# Mutating a minibinder against the immunity protein Imm1

The starting design was a 66-residue helical minibinder whose third helix lay across strands of its target, the immunity protein Imm1 from Microbacteriaceae.

Target sequence: MDVREYRDALRSVLESTEAETLRRLGLISRAAAEADIEEIVLDLFVDDDAEGPFDVWARFEGESVFVTQQRLGDERQLVDVVWTESGWEPPVPDRPSGWTRADLQEALVDVVAEWLTALLPTGAADRVWVLQTPDGEIDPRELRRPGRT

Starting design: SIEEELLERYRKMQKNPEDPNYDEVLELVEEIEEVMKSEKIPKRSSSYRKYRYILRVLFEELARLR

That helix met the target's aromatic Phe45 and Trp57 and its acidic Asp43, Asp47 and Asp55. The first helix leaned on target Phe66, while a loop reached target Trp83. All structures and binding effects here came from prediction, not laboratory measurement. Each variant was compared with its parent, the best design up to that point.

## Pro17→Ala/Arg52→Tyr/Arg56→Ile

Binder Pro17 touched target Phe66 and Val67. Both arginines formed salt bridges to target Asp55, and Arg52 also to Asp47. Relative to the parent, the variant seemed to leave predicted complex formation unaffected, and it was set aside.

Tyr52 hydrogen-bonded to target Asp55, Ile56 lay against Phe45 and Trp57, and Ala17 kept Phe66. The salt bridges appeared replaceable.

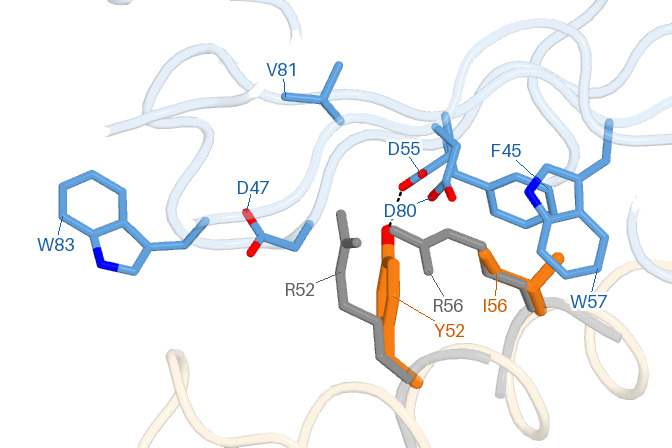
Arg56→Ile and Arg52→Tyr near target Phe45, Asp55 and Trp57, with old side chains gray, new ones orange and target residues blue. Each close-up shows one of several predicted models, with close polar atoms joined by dashes; only those that persist from model to model count as bonds in the text.

## Lys43→Ile/Arg52→Tyr/Glu60→Tyr

Binder Lys43 paired with target Asp49 and Glu51, and Arg52 with Asp47 and Asp55. Glu60 bridged to target Arg76 but sat close to the like-charged Asp43. Predicted affinity fell sharply.

No reliable binding arrangement emerged. Tyr52 had been tolerated before, casting suspicion on the other two mutations.

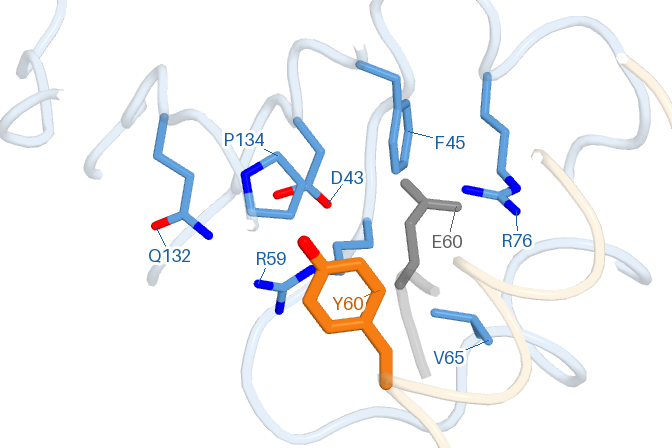
Glu60→Tyr near target Asp43, Phe45, Arg59 and Arg76.

## Arg52→Gln

Besides its salt bridges, binder Arg52 touched target Trp83 and the Val81 backbone. The variant's computed affinity roughly matched the parent's.

Gln52 made only a hydrogen bond to target Asp47, so positive charge seemed optional here.

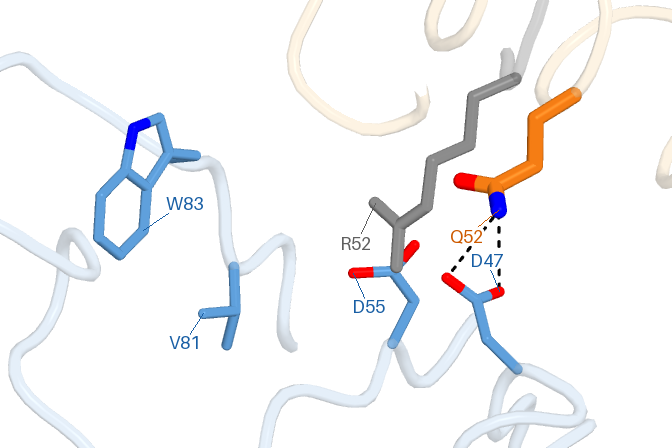
Arg52→Gln near target Asp47, Asp55, Val81 and Trp83.

## Lys43→Arg

Binder Lys43 rested on target Trp83 while pairing with Asp49 and Glu51. With arginine, the complex was predicted to form about as readily, and the parent stayed.

Arg43 kept all those partners, as befits another long, positive side chain.

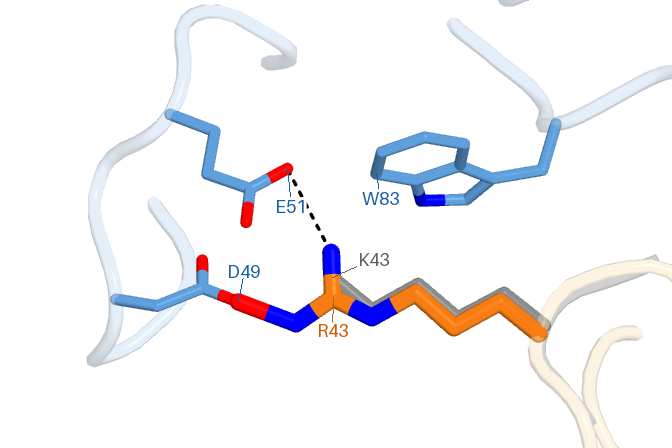
Lys43→Arg near target Asp49, Glu51 and Trp83.

## Arg56→Gly/Leu58→Gly/Glu60→Ile

Binder Arg56 covered target Phe45 and Trp57, Leu58 touched Phe66, and Glu60 bridged to Arg76. This binder was predicted to stick far less tightly.

It shifted position, the glycines made almost no contact, and Ile60 lost target Arg76. Glycine removes packing and tends to destabilize helices, though the blame could not be apportioned.

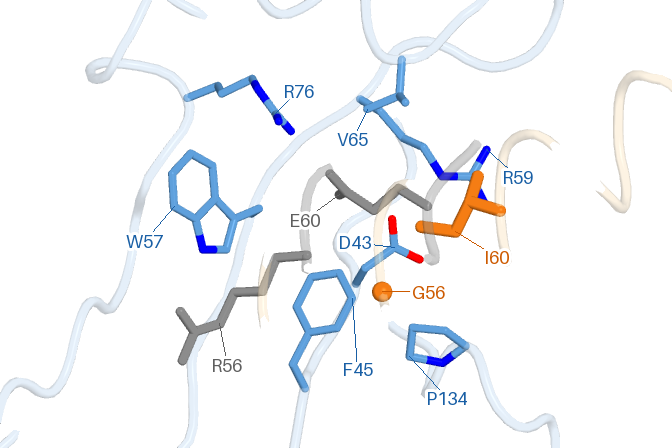
Glu60→Ile and Arg56→Gly near target Asp43, Phe45, Trp57 and Arg59.

## Arg49→Val

Binder Arg49 rested against target Val82. The mutation seemed to leave predicted complex formation unchanged.

Val49 had no lasting partner, suggesting that the original contact contributed little.

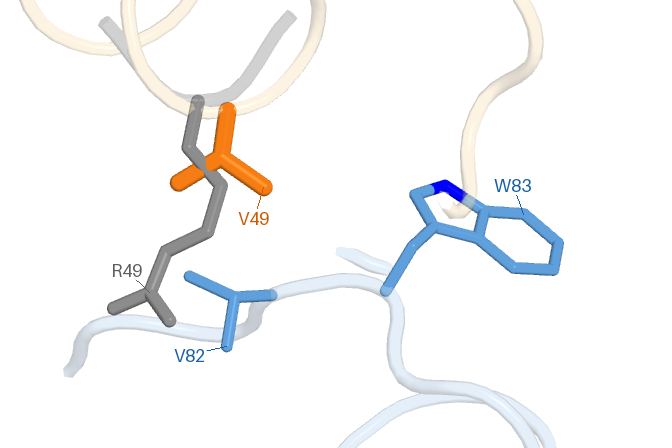
Arg49→Val near target Val82 and Trp83.

## Arg49→Leu/Arg52→Glu/Glu60→Asp

Binder Arg49 touched target Val82, Arg52 paired with Asp47 and Asp55, and Glu60 lay between Asp43 and Arg76. Predicted affinity went down.

Leu49 lost contact. Glu52 faced target Asp47, while Asp60 kept the Arg76 bridge but still neighbored Asp43. Added repulsion in this acidic region was a plausible cause.

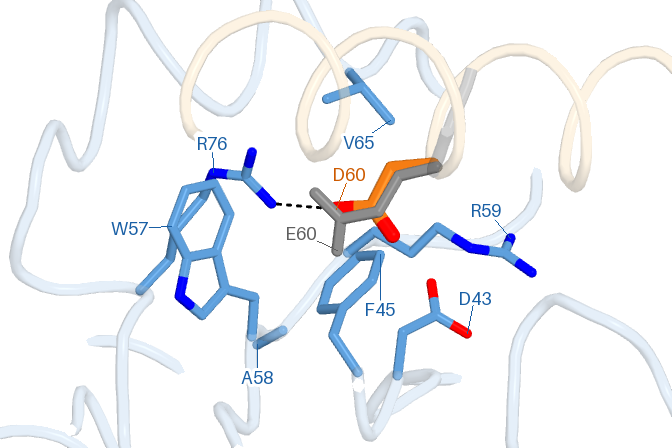
Glu60→Asp near target Asp43, Phe45, Arg59 and Arg76.

## Lys43→Asp

This mutation reversed the binder charge that paired with target Asp49 and Glu51. Computed affinity was about level with the parent's.

The new aspartate made no persistent contact. Salt bridges from this loop may have been worth little, as is common where water competes for them.

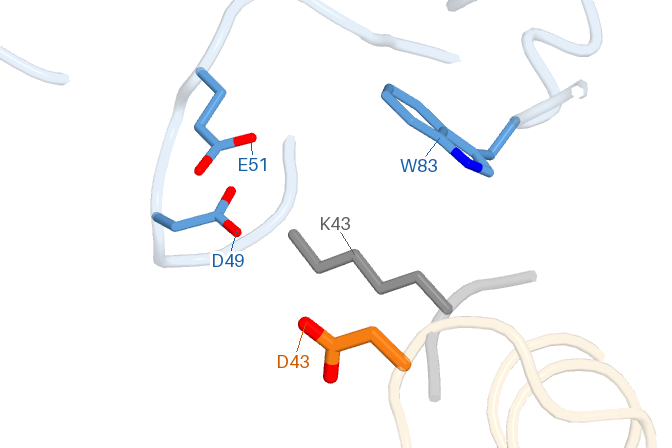
Lys43→Asp near target Asp49, Glu51 and Trp83.

## Gln14→Met/Arg44→Leu/Arg52→Met

Binder Gln14 hydrogen-bonded through its backbone to target Gln70, Arg44 paired with Glu85, and Arg52 with Asp47 and Asp55. The modelled complex formed much less readily.

The binder had no dependable placement, so contacts offered no explanation. Losing three polar side chains together may have been too much.

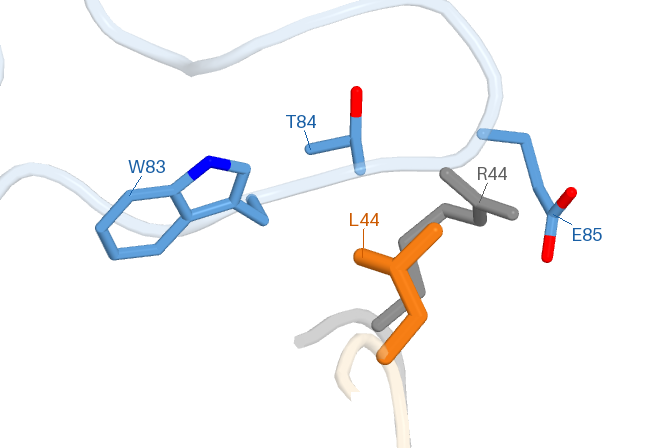
Arg44→Leu near target Trp83, Thr84 and Glu85, with the variant overlaid on the parent's pose.

## Lys15→Ser/Pro17→Tyr/Arg44→Gln

Binder Lys15 grazed target Gln70, Pro17 touched Phe66 and Val67, and Arg44 lay along Trp83, Thr84 and Glu85. The variant was expected to stick about as tightly as before.

Ser15 made no regular contact, Tyr17 kept proline's partners, and Gln44 retained target Trp83 and Thr84. The bridge to Glu85 looked dispensable.

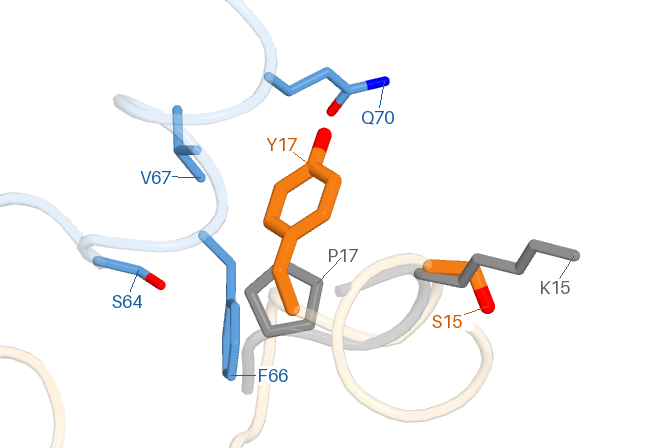
Pro17→Tyr and Lys15→Ser near target Phe66, Val67 and Gln70.

## Lys43→Asp/Arg52→Tyr/Tyr53→Gln

Binder Lys43 and Arg52 both paired with target acids. Tyr53 lay against target Trp57 and hydrogen-bonded to Gln69 and Asp74. The combination was predicted to strongly disfavor complex formation.

Tyr52 bonded to target Asp55, but the new residues at 43 and 53 lost contact. Since the first two mutations had each been tolerated elsewhere, losing Tyr53's ring and hydroxyl was the likeliest cause, though it was never tested alone.

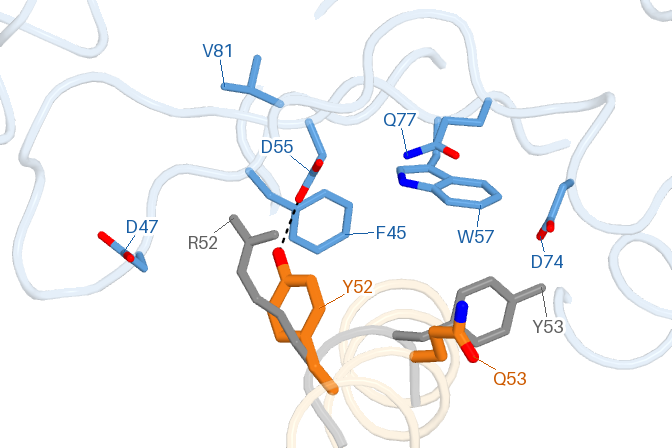
Arg52→Tyr and Tyr53→Gln near target Asp55, Trp57 and Asp74.

## Glu60→Lys

Binder Glu60 touched target Phe45, Arg59 and Val65, with Arg76 attracting it and Asp43 repelling it. Predicted affinity dropped steeply.

Lys60 bridged to target Asp55 instead, abandoning Phe45, Arg59, Val65 and Arg76. A site flanked by two arginines probably suited positive charge poorly.

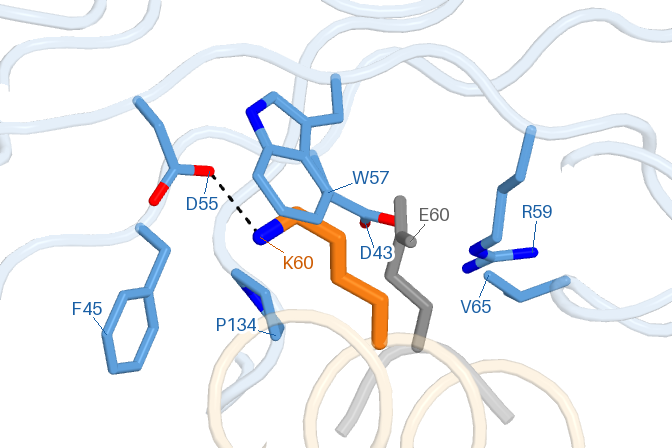
Glu60→Lys near target Asp43, Asp55, Trp57 and Arg59.

## Glu60→Gln

This mutation kept the shape of binder Glu60 but removed its charge, between target Asp43 and Arg76. Computed affinity rose, and the variant became the new parent.

Gln60 hydrogen-bonded to both residues and to the target's Trp57 backbone, while still touching Phe45, Arg59 and Val65. An amide both donates and accepts hydrogen bonds, which likely let it satisfy oppositely charged neighbors without repelling either.

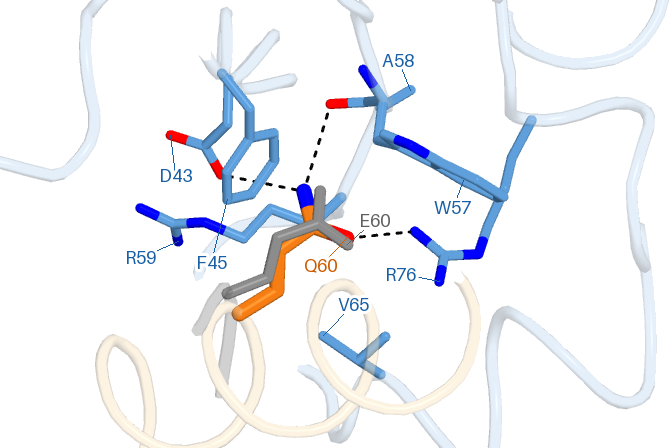
Glu60→Gln near target Asp43, Trp57, Arg59 and Arg76.

## Gln14→Thr/Glu61→Arg/Arg64→Met

In the new parent, binder Gln14 met target Phe66 and Gln70, Glu61 hydrogen-bonded to Ser64 and the Val65 backbone, and Arg64 touched Glu63 and Ser64. The complex was predicted to form about as readily, so the parent stood.

Thr14 kept its partners, Arg61 lay on target Val65 and Phe66, and Met64 moved to Arg59 and Val65. New packing may have offset the lost hydrogen bonds.

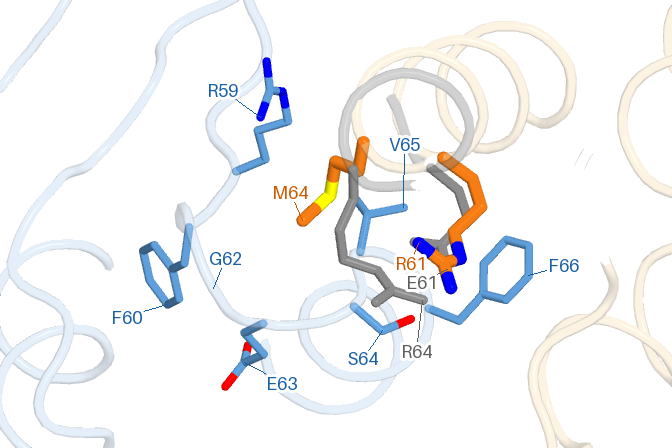
Arg64→Met and Glu61→Arg near target Arg59, Ser64, Val65 and Phe66.

## Tyr10→His/Pro20→Ile/Gln60→Asp

Binder Tyr10 rested on target Phe66, Pro20 brushed it, and Gln60 linked Asp43 with Arg76. This binder was predicted to stick less tightly.

His10 and Ile20 both touched target Phe66. Asp60 bridged to Arg76 but lost the hydrogen bonds to Asp43 and Trp57. Renewed repulsion with target Asp43 was a likely, though not isolated, cause.

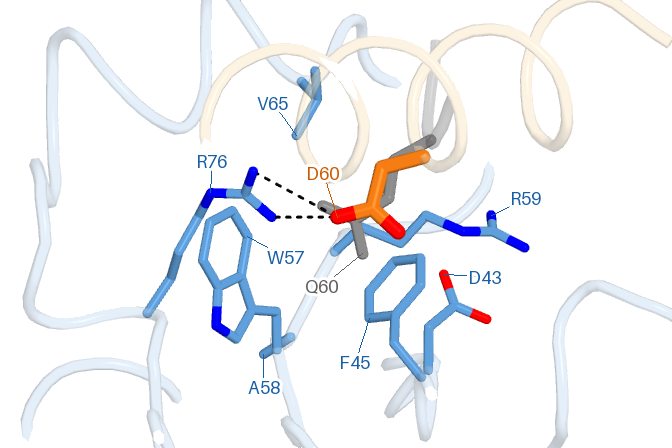
Gln60→Asp near target Asp43, Trp57, Arg59 and Arg76.

## Arg44→Asp

Binder Arg44 lay along target Trp83, Thr84 and Glu85. Relative to the parent, predicted complex formation seemed unaffected.

Asp44 kept the first two contacts and sat near target Glu85 without evident cost, suggesting that charge mattered little here.

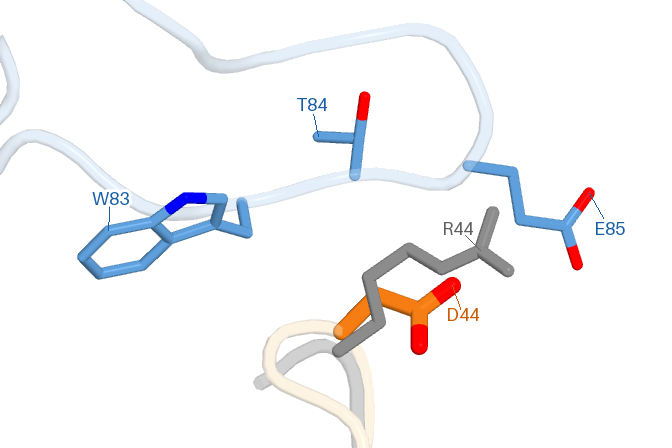
Arg44→Asp near target Trp83, Thr84 and Glu85.

## Lys43→Arg/Val57→Ile/Phe59→Glu

Binder Lys43 met target Asp49 and Trp83, Val57 touched Phe66 and Gln69, and Phe59 touched Phe45 and Pro134. Predicted affinity went up, and all three mutations were kept.

Arg43 added a bridge to target Glu51, Ile57 kept valine's partners, and Glu59 retained only Phe45. Isoleucine may have filled its space better, but the contacts did not clearly explain the gain. Lys43→Arg alone had been neutral in the earlier parent, and no single mutation could be credited.

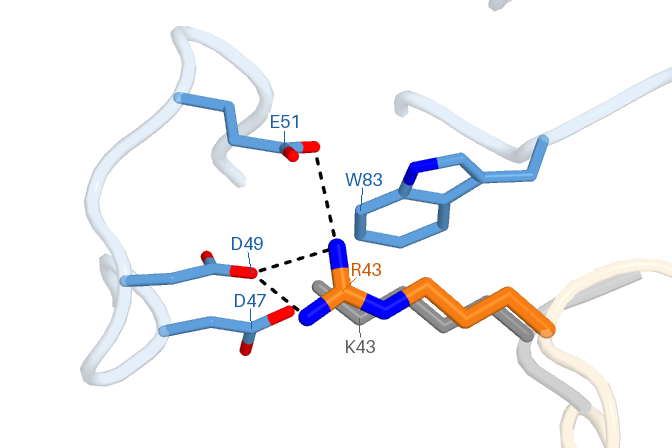
Lys43→Arg near target Asp49, Glu51 and Trp83.

## The resulting design

The best design carried Lys43→Arg/Val57→Ile/Phe59→Glu/Glu60→Gln. It had a confidently modelled interface and was predicted to bind better than the start.

Final design: SIEEELLERYRKMQKNPEDPNYDEVLELVEEIEEVMKSEKIPRRSSSYRKYRYILRILEQELARLR

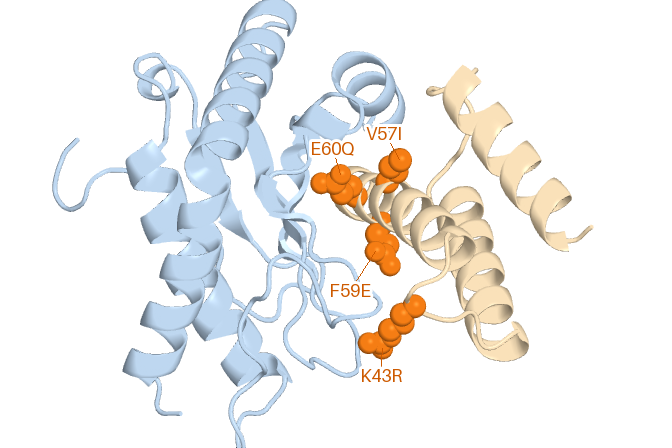
The final complex, with the target pale blue, the binder pale orange and side chains that differ from the start as orange spheres.

## What Imm1 wants from a binder

The predictions favored, most clearly, a neutral amide at binder position 60, hydrogen-bonding to target Asp43, Arg76 and the Trp57 backbone. Glutamate did less well and lysine far worse, while aspartate, isoleucine and tyrosine appeared only in losing combinations.

Less directly, they favored tyrosine at binder position 53, reaching target Trp57, Gln69 and Asp74, and a substantial side chain at 56, arginine or isoleucine, over Phe45 and Trp57. The best design also surrounded target Phe66 with hydrophobic groups from binder Tyr10, Met13, Pro17, Ile57 and Leu58.

Binder positions 43, 44 and 49 were permissive, and 52 accepted glutamine or tyrosine, so their salt bridges and other contacts seemed secondary. The predictions argued against charge at 60 and, more tentatively, against an acid at 52, glycines in the binding helix, and replacing several polar contacts with hydrophobic ones at once.